Side-chain swaps in a minibinder against a Thermoprotei DNA-binding protein

The target, a DNA-binding protein from Thermoprotei or possibly one domain of it: MIPVGAVVLSELARSRGSLLDRELYENVRKVMEAFGVELSRSEFNKILMTLELRGYIRVEGVKRDARIVHLVRIPHHRPHTRQHG

The starting binder, 93 residues long: SIEEELERAILRAKYYIEGFGQVENMSEEEMELTVKLIELFLDAKDGEKSPKEGYEKLINAFEEIKRKADSKSFREAIRKGDKEFEKKIKELQ

This is the structural model for those sequences.
């Protein structure tokens, strides 16, 4: 439907490059719902595995039930610059 | 008004994003363009920038996407997105 992997990378980029796994899933799920698409936890986990295998992210276990997802690279991408407005 | 122009740009971005979801085997450049567009779309919807800044960033992203789109499927997604946008705008008038 929509490119969920790109949504994941976008949410990480907007969040200073790191989020807890649970927070990332909730944020991505809300975006998907705005497009009328339901995203299961299982589908999300598969997407993370694919993104990690391709080198876009790294998943780090920090506690028994907590993982952090780090953005490693997006080709030629630069994070947006904060501006006063 | 600039607010109305921004709302239209957000709508066009939505249709591009939906079209890109049907593109198989995106190149790294196509992924970068898609990620950037999604970031700008979400920033605009969340009101993180002024309407003028949000509009300008989206318009620049559309121009970059059209300039750099290389594969047939990515170009077709763009064409379909523009077509859906125009259809929706006519319905709202």
């Amino acid at each position: 439907m929509i490119p969920v992997g790109a949504v994941v990378l976008s949410e990480l980029a907007r969040s200073r490059g790191s989020l807890l796994d649970r927070e990332l899933y909730e944020n991505v799920r809300k975006v998907m719902e705005a497009f009328g698409v339901e995203l299961s936890r299982s589908e999300f986990n598969k997407i993370l595995m694919t993104l990690e295998l391709r080198g876009y992210i790294r998943v780090e276990g920090v506690k028994r039930d907590a993982r952090i997802v780090h953005l490693v690279r997006i080709p030629h991408h630069r994070p947006h610059t904060r501006q006063h407005g | 008004s600039i607010e109305e122009e921004l709302e239209r740009a957000i709508l066009r971005a939505k249709y591009y994003i939906e079209g890109f979801g049907q593109v198989e085997n995106m190149s790294e450049e196509e992924m970068e363009l898609t990620v950037k567009l999604i970031e700008l779309f979400l920033d605009a919807k969340d009101g993180e920038k002024s309407p003028k800044e949000g509009y300008e960033k989206l318009i620049n992203a559309f121009e970059e996407i059209k300039r750099k789109a290389d594969s047939k499927s990515f170009r077709e997604a763009i064409r379909k997105g523009d077509k859906e946008f125009e259809k929706k705008i006519k319905e709202l008038q």

The target's site included helical residues A6, V7, L9, S10, E11, R14, V31 and F35, plus loop residues M1, I2, P3, Y56, R73 and P75 to H77. The binder's first helix lay against I2 and F35, while its second ran from R73 past A6 to R14. All structures and binding effects here were predicted, not measured. Each variant was built on the incumbent, the best design up to that point, and compared with it.

When I to K at position 17 was applied, predicted binding weakened drastically. The binder's I17, in the first helix, had packed against the target's I2 and F35, and the variant could not be placed reliably. Putting a charge between those hydrophobic groups was probably costly.

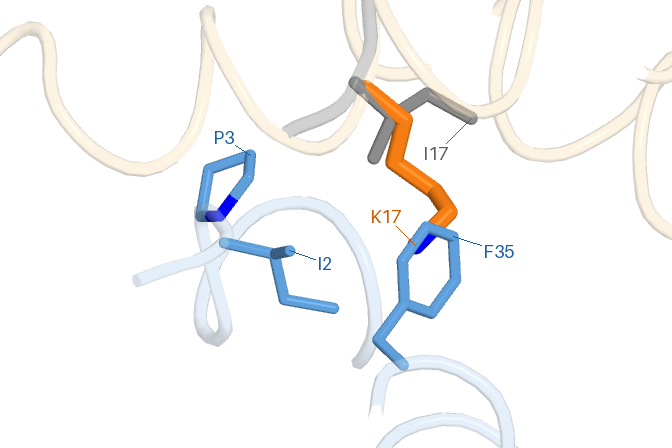
I to K at position 17, overlaid on the earlier pose near target I2, P3 and F35, with the old side chain gray, the new orange and target residues blue. Here and below, any dashes link polar atoms that lie close in one sampled model; the description keeps to bonds found in a majority of the models.

With E to M at position 32 and E to K at position 53 introduced together, the computed verdict was essentially no change. Methionine kept the glutamate's contact with target P75 and traded H76 for H77, while binder M31 lost target L9. Position 53, in the third helix, made no lasting contact either way. The swaps were not kept.

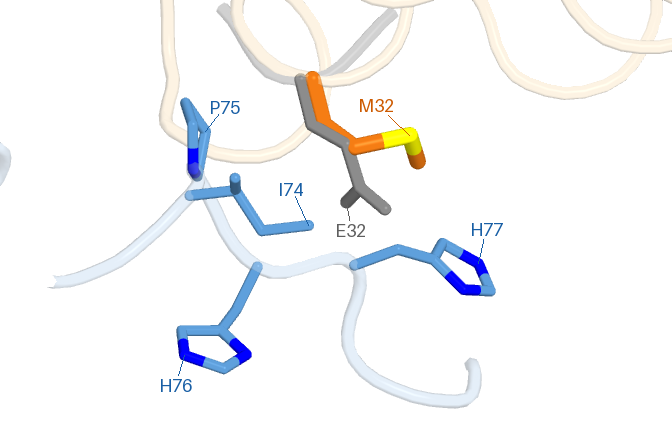
E to M at position 32 beside target P75, H76 and H77.

Once K to R at position 14 and I to N at position 17 were made, the binder was predicted to grip far more loosely. Both original residues had touched target F35, and no dependable pose emerged. Polar asparagine in place of isoleucine was a plausible cause, though arginine could have contributed.

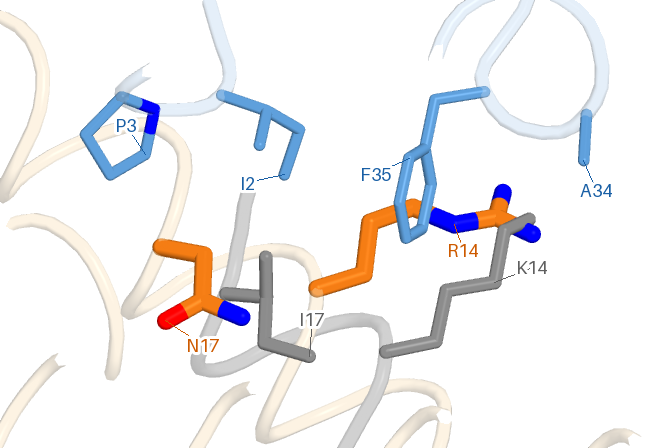
K to R at position 14 and I to N at position 17 near target I2 and F35.

K to M at position 14 yielded a binder expected to hold about as firmly as the incumbent. Methionine lay against target F35 as lysine had, although binder E32 lost target H76. The positive charge seemed dispensable, but the starting design stayed.

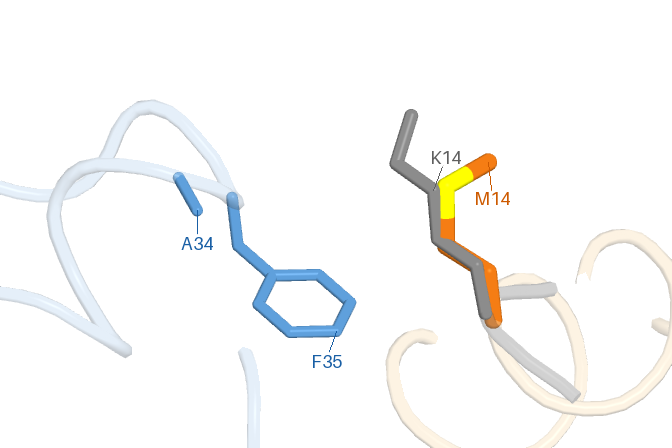
K to M at position 14 beside target A34 and F35.

With K to L at position 14 and V to I at position 35 in place, the binder appeared in the models to underperform badly. Its V35, in the second helix, had sat against target A6, L9 and S10, with a backbone hydrogen bond to S10. An extra methylene might have crowded that spot, but the pose was too uncertain to tell.

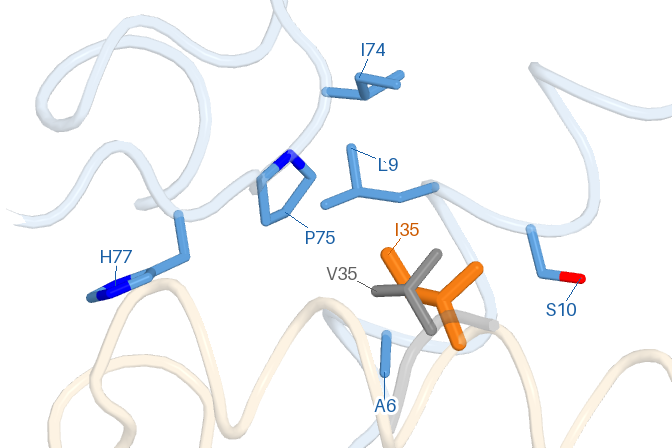
V to I at position 35 among target A6, L9 and S10.

When K to L at position 14 was applied alone, predicted binding weakened, though less severely. Leucine still touched target F35, so the contacts did not explain the drop. The comparison suggested that isoleucine at 35 had added to the previous variant's loss.

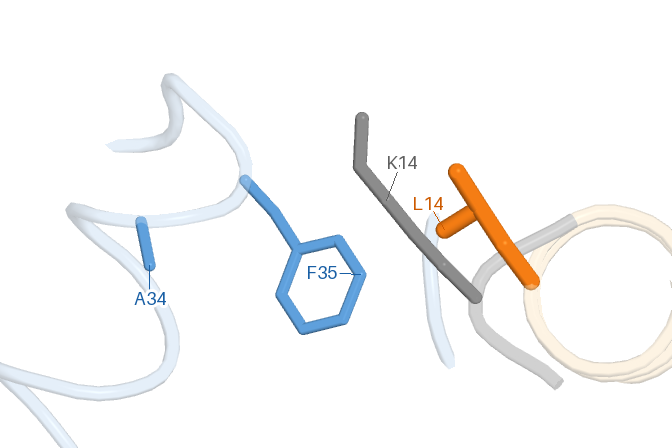
K to L at position 14 beside target A34 and F35.

Introducing G to Y at position 21 and I to D at position 38 brought a computed verdict of severe impairment, with no trustworthy pose. Binder G21 had only grazed target M1, I2 and P3, while I38 had rested on A6, V7 and S10. A ring where there had been no side chain, or a carboxylate on a largely nonpolar surface, could each have been responsible.

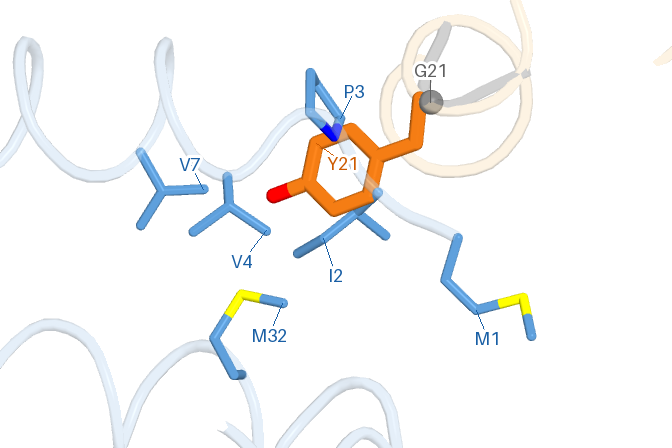
G to Y at position 21, overlaid on the earlier pose near target M1, I2 and P3.

Once F to I at position 20 and I to Y at position 38 were made, the predicted grip was much looser, and the binder's placement was unresolved. Its F20 had merely brushed target P3. Tyrosine may have been too bulky for the place I38 occupied against the target helix, but neither swap was tested alone.

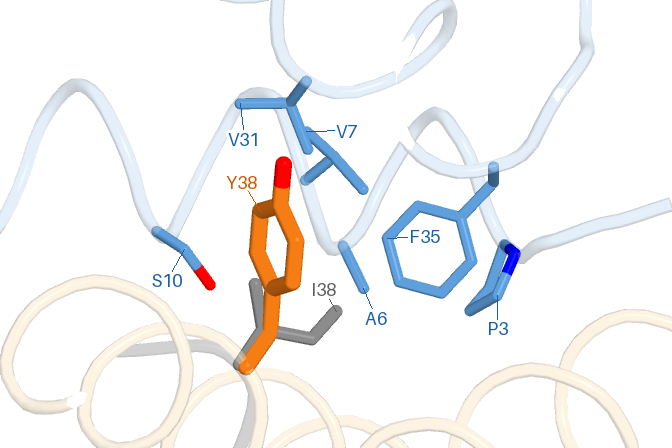
I to Y at position 38, overlaid on the earlier pose near target A6, V7 and S10.

F to E at position 41 with E to D at position 53 yielded a binder modelled to hold far less firmly. Binder F41 had packed against target F35, and glutamate made no stable contact. Since position 53 remained off the interface, losing the aromatic pairing was the likelier cause.

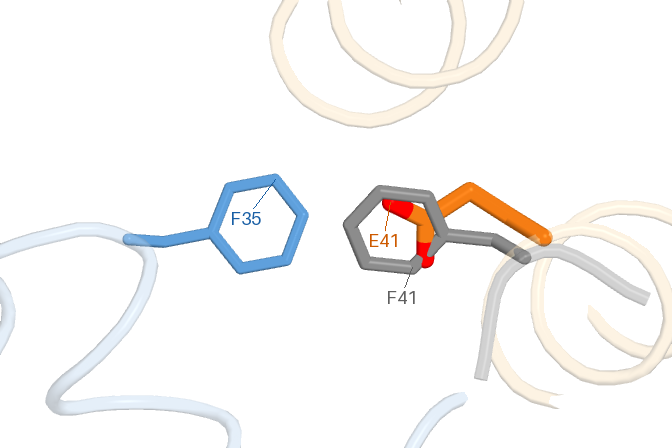
F to E at position 41 near target F35.

With E to Y at position 32 and L to F at position 42 in place, the binder was predicted to underperform the incumbent. Tyrosine added target H77 to the existing P75 and H76 contacts. Phenylalanine kept target V31 but left R14 for A34 and F35. New contacts appeared elsewhere, including hydrogen bonds to target R54 and Y56, but binder D43 lost its salt bridge to R14, and V35 its hydrogen bond to S10. The larger rings may have shifted the second helix.

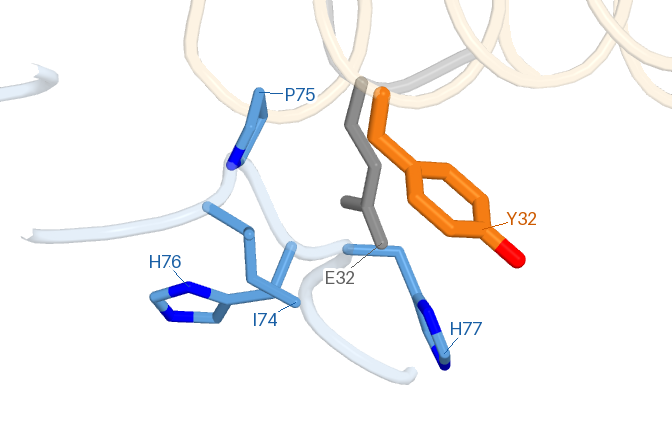
E to Y at position 32 beside target P75, H76 and H77.

When E to A at position 39 was applied, predicted binding strengthened. Glutamate had touched target S10, R14 and H77, hydrogen bonding to the histidine, whereas alanine touched only R14. Elsewhere, binder E28 gained a hydrogen bond to target Y56, E29 reached H77, and M31 traded L9 for P75. Removing a long, charged side chain perhaps let the helix settle closer to the target's loops. This variant became the incumbent.

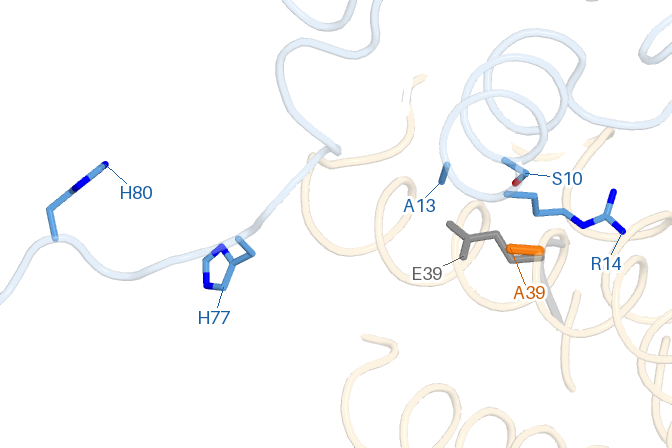
E to A at position 39 near target S10, R14 and H77.

With M to Y at position 31 introduced, the computed verdict was no real change. Tyrosine kept methionine's contacts with target A6 and P75, added L9 and Y56, and hydrogen bonded to the A6 backbone. However, binder I17 lost target I2, E28 lost its hydrogen bond to Y56, and E29 lost H77. Gains and losses apparently cancelled, and methionine stayed.

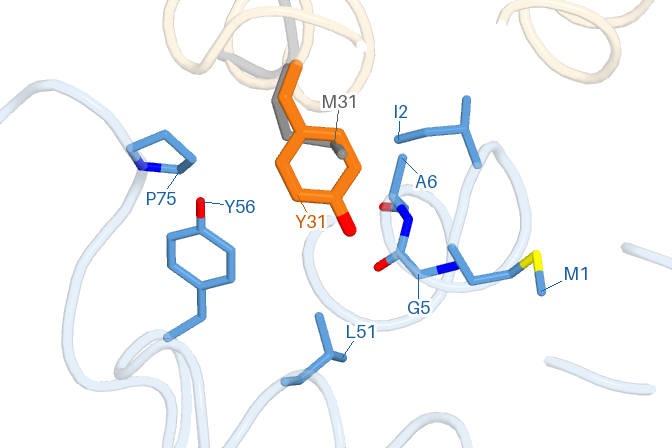
M to Y at position 31 near target A6, Y56 and P75.

Once D to E at position 46 was made, the binder was expected to grip about as tightly as the incumbent. Either acid formed a salt bridge with target R14, whose flexible side chain presumably accommodated the difference in length. Aspartate was retained.

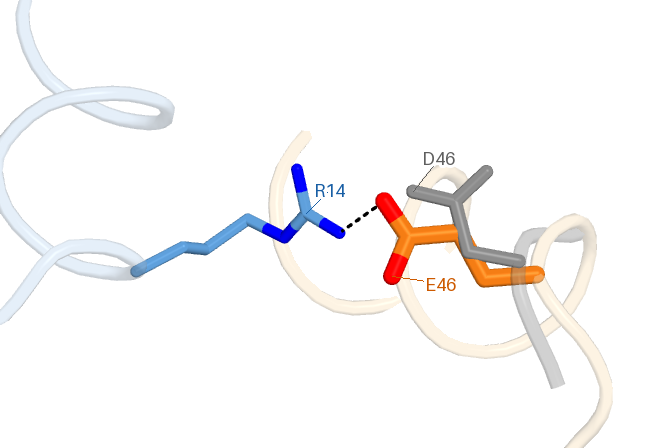
D to E at position 46 beside target R14.

E to L at position 29 yielded a binder predicted to hold just as firmly. Leucine leaned on target H77 as glutamate had, and binder E28 picked up P75. Charge seemed to matter little at position 29, and the swap was not carried forward.

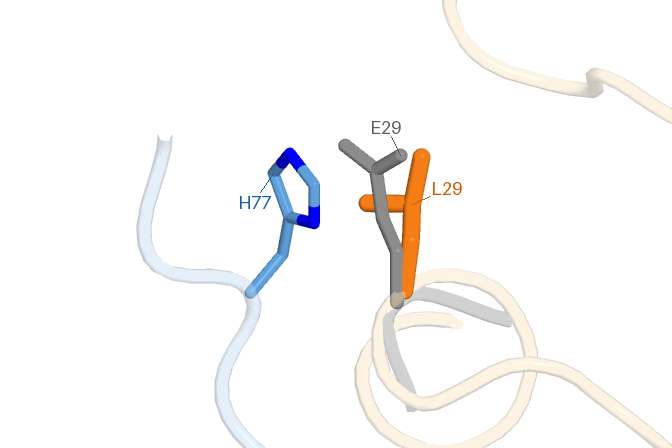
E to L at position 29 beside target H77.

With K to E at position 14 and F to Y at position 41 in place, the binder was predicted to outbind the incumbent. Both positions touched target F35 before and after, so the contacts left the gain unexplained. Tyrosine preserved the ring, and glutamate, like lysine, could pack through its methylenes, but neither could be credited separately. Both swaps joined A39 in the new incumbent.

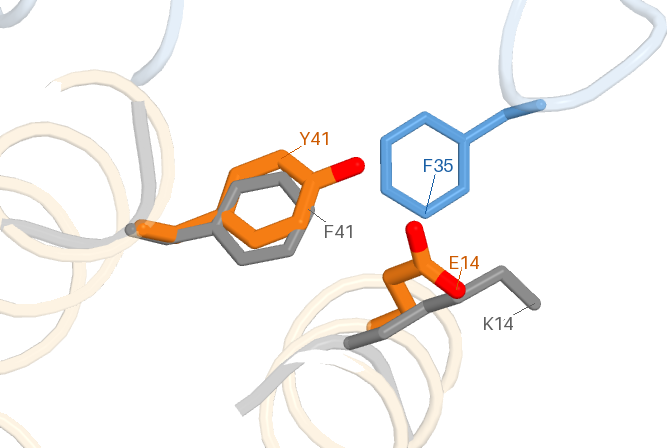
K to E at position 14 and F to Y at position 41 around target F35.

When I to L at position 17 and E to N at position 28 were applied, predicted binding weakened. Leucine kept target I2 but lost F35. Asparagine, shorter and neutral, kept the hydrogen bond to target Y56 but gave up packing on that ring, the R73 salt bridge and a hydrogen bond to the H76 backbone. Binder E18 also moved from target I2 to M1, and V35 lost its hydrogen bond to S10. Either swap could have accounted for the decline.

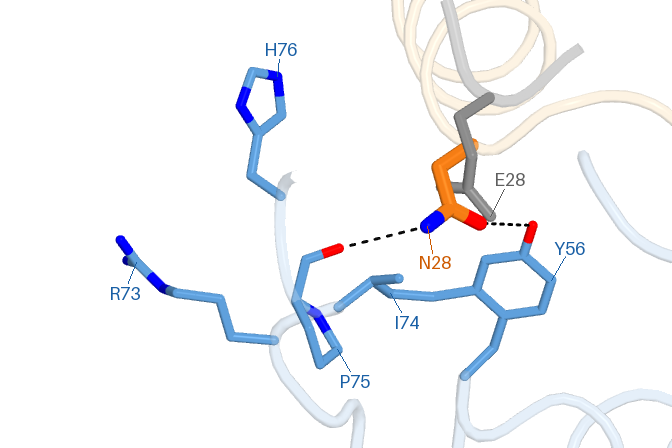
E to N at position 28 near target Y56, R73 and H76.

Introducing E to F at position 14 and F to R at position 20 gave a computed verdict of major impairment. The new phenylalanine met target I2 instead of F35, while arginine only skimmed M1 and P3. Binder E18 lost I2, and V23 and M26 found target R54 and P3, respectively. The binder seemed to have shifted, though which swap moved it was unclear.

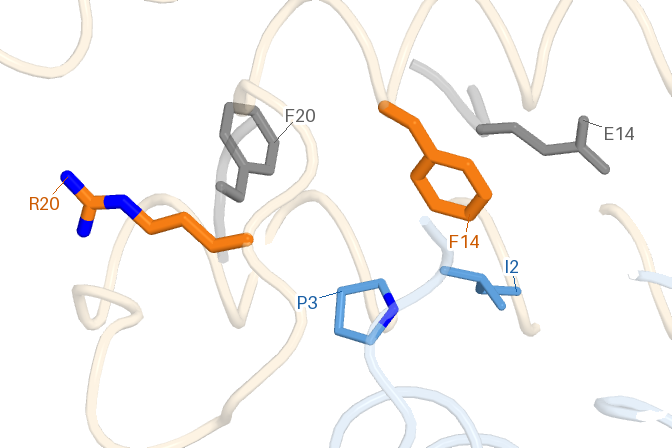
E to F at position 14 and F to R at position 20 near target I2 and P3, with the old binder overlaid on the new pose.

The best design carried E14, A39 and Y41, had a confidently modelled interface, and was predicted to bind far better than the start: SIEEELERAILRAEYYIEGFGQVENMSEEEMELTVKLIALYLDAKDGEKSPKEGYEKLINAFEEIKRKADSKSFREAIRKGDKEFEKKIKELQ

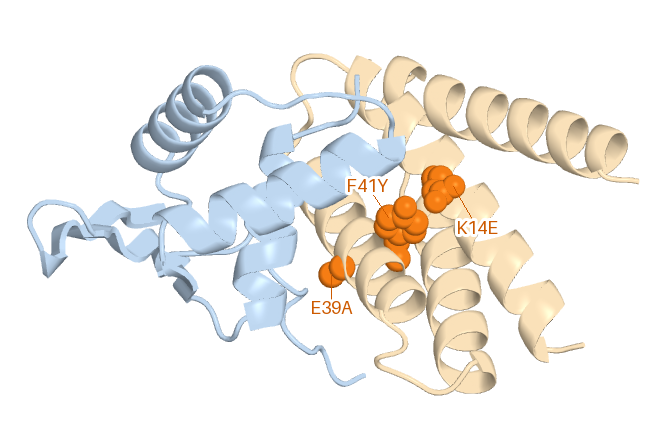
The final complex, with the target pale blue, the binder pale orange and side chains differing from the start as orange spheres.

Around target I2 and F35, the predictions favored isoleucine at binder position 17 and an aromatic ring at 41, with charge at either best avoided. Position 14 accepted unbranched lysine or methionine, or glutamate alongside Y41, while leucine fared worse. Along the target helix bearing A6 and S10, they favored compact aliphatic V35 and I38, with small A39 beside them.

Polar contacts flanked that core: binder E28 met target Y56, R73 and H76, while D43 and an acid at 46 paired with R14, next to L42. The predictions favored preserving these and being wary of added bulk at 21, 35, 38 and 42, although that evidence came from paired swaps. Positions 29 and 31 were more forgiving, and extra contacts alone did not guarantee better predicted binding.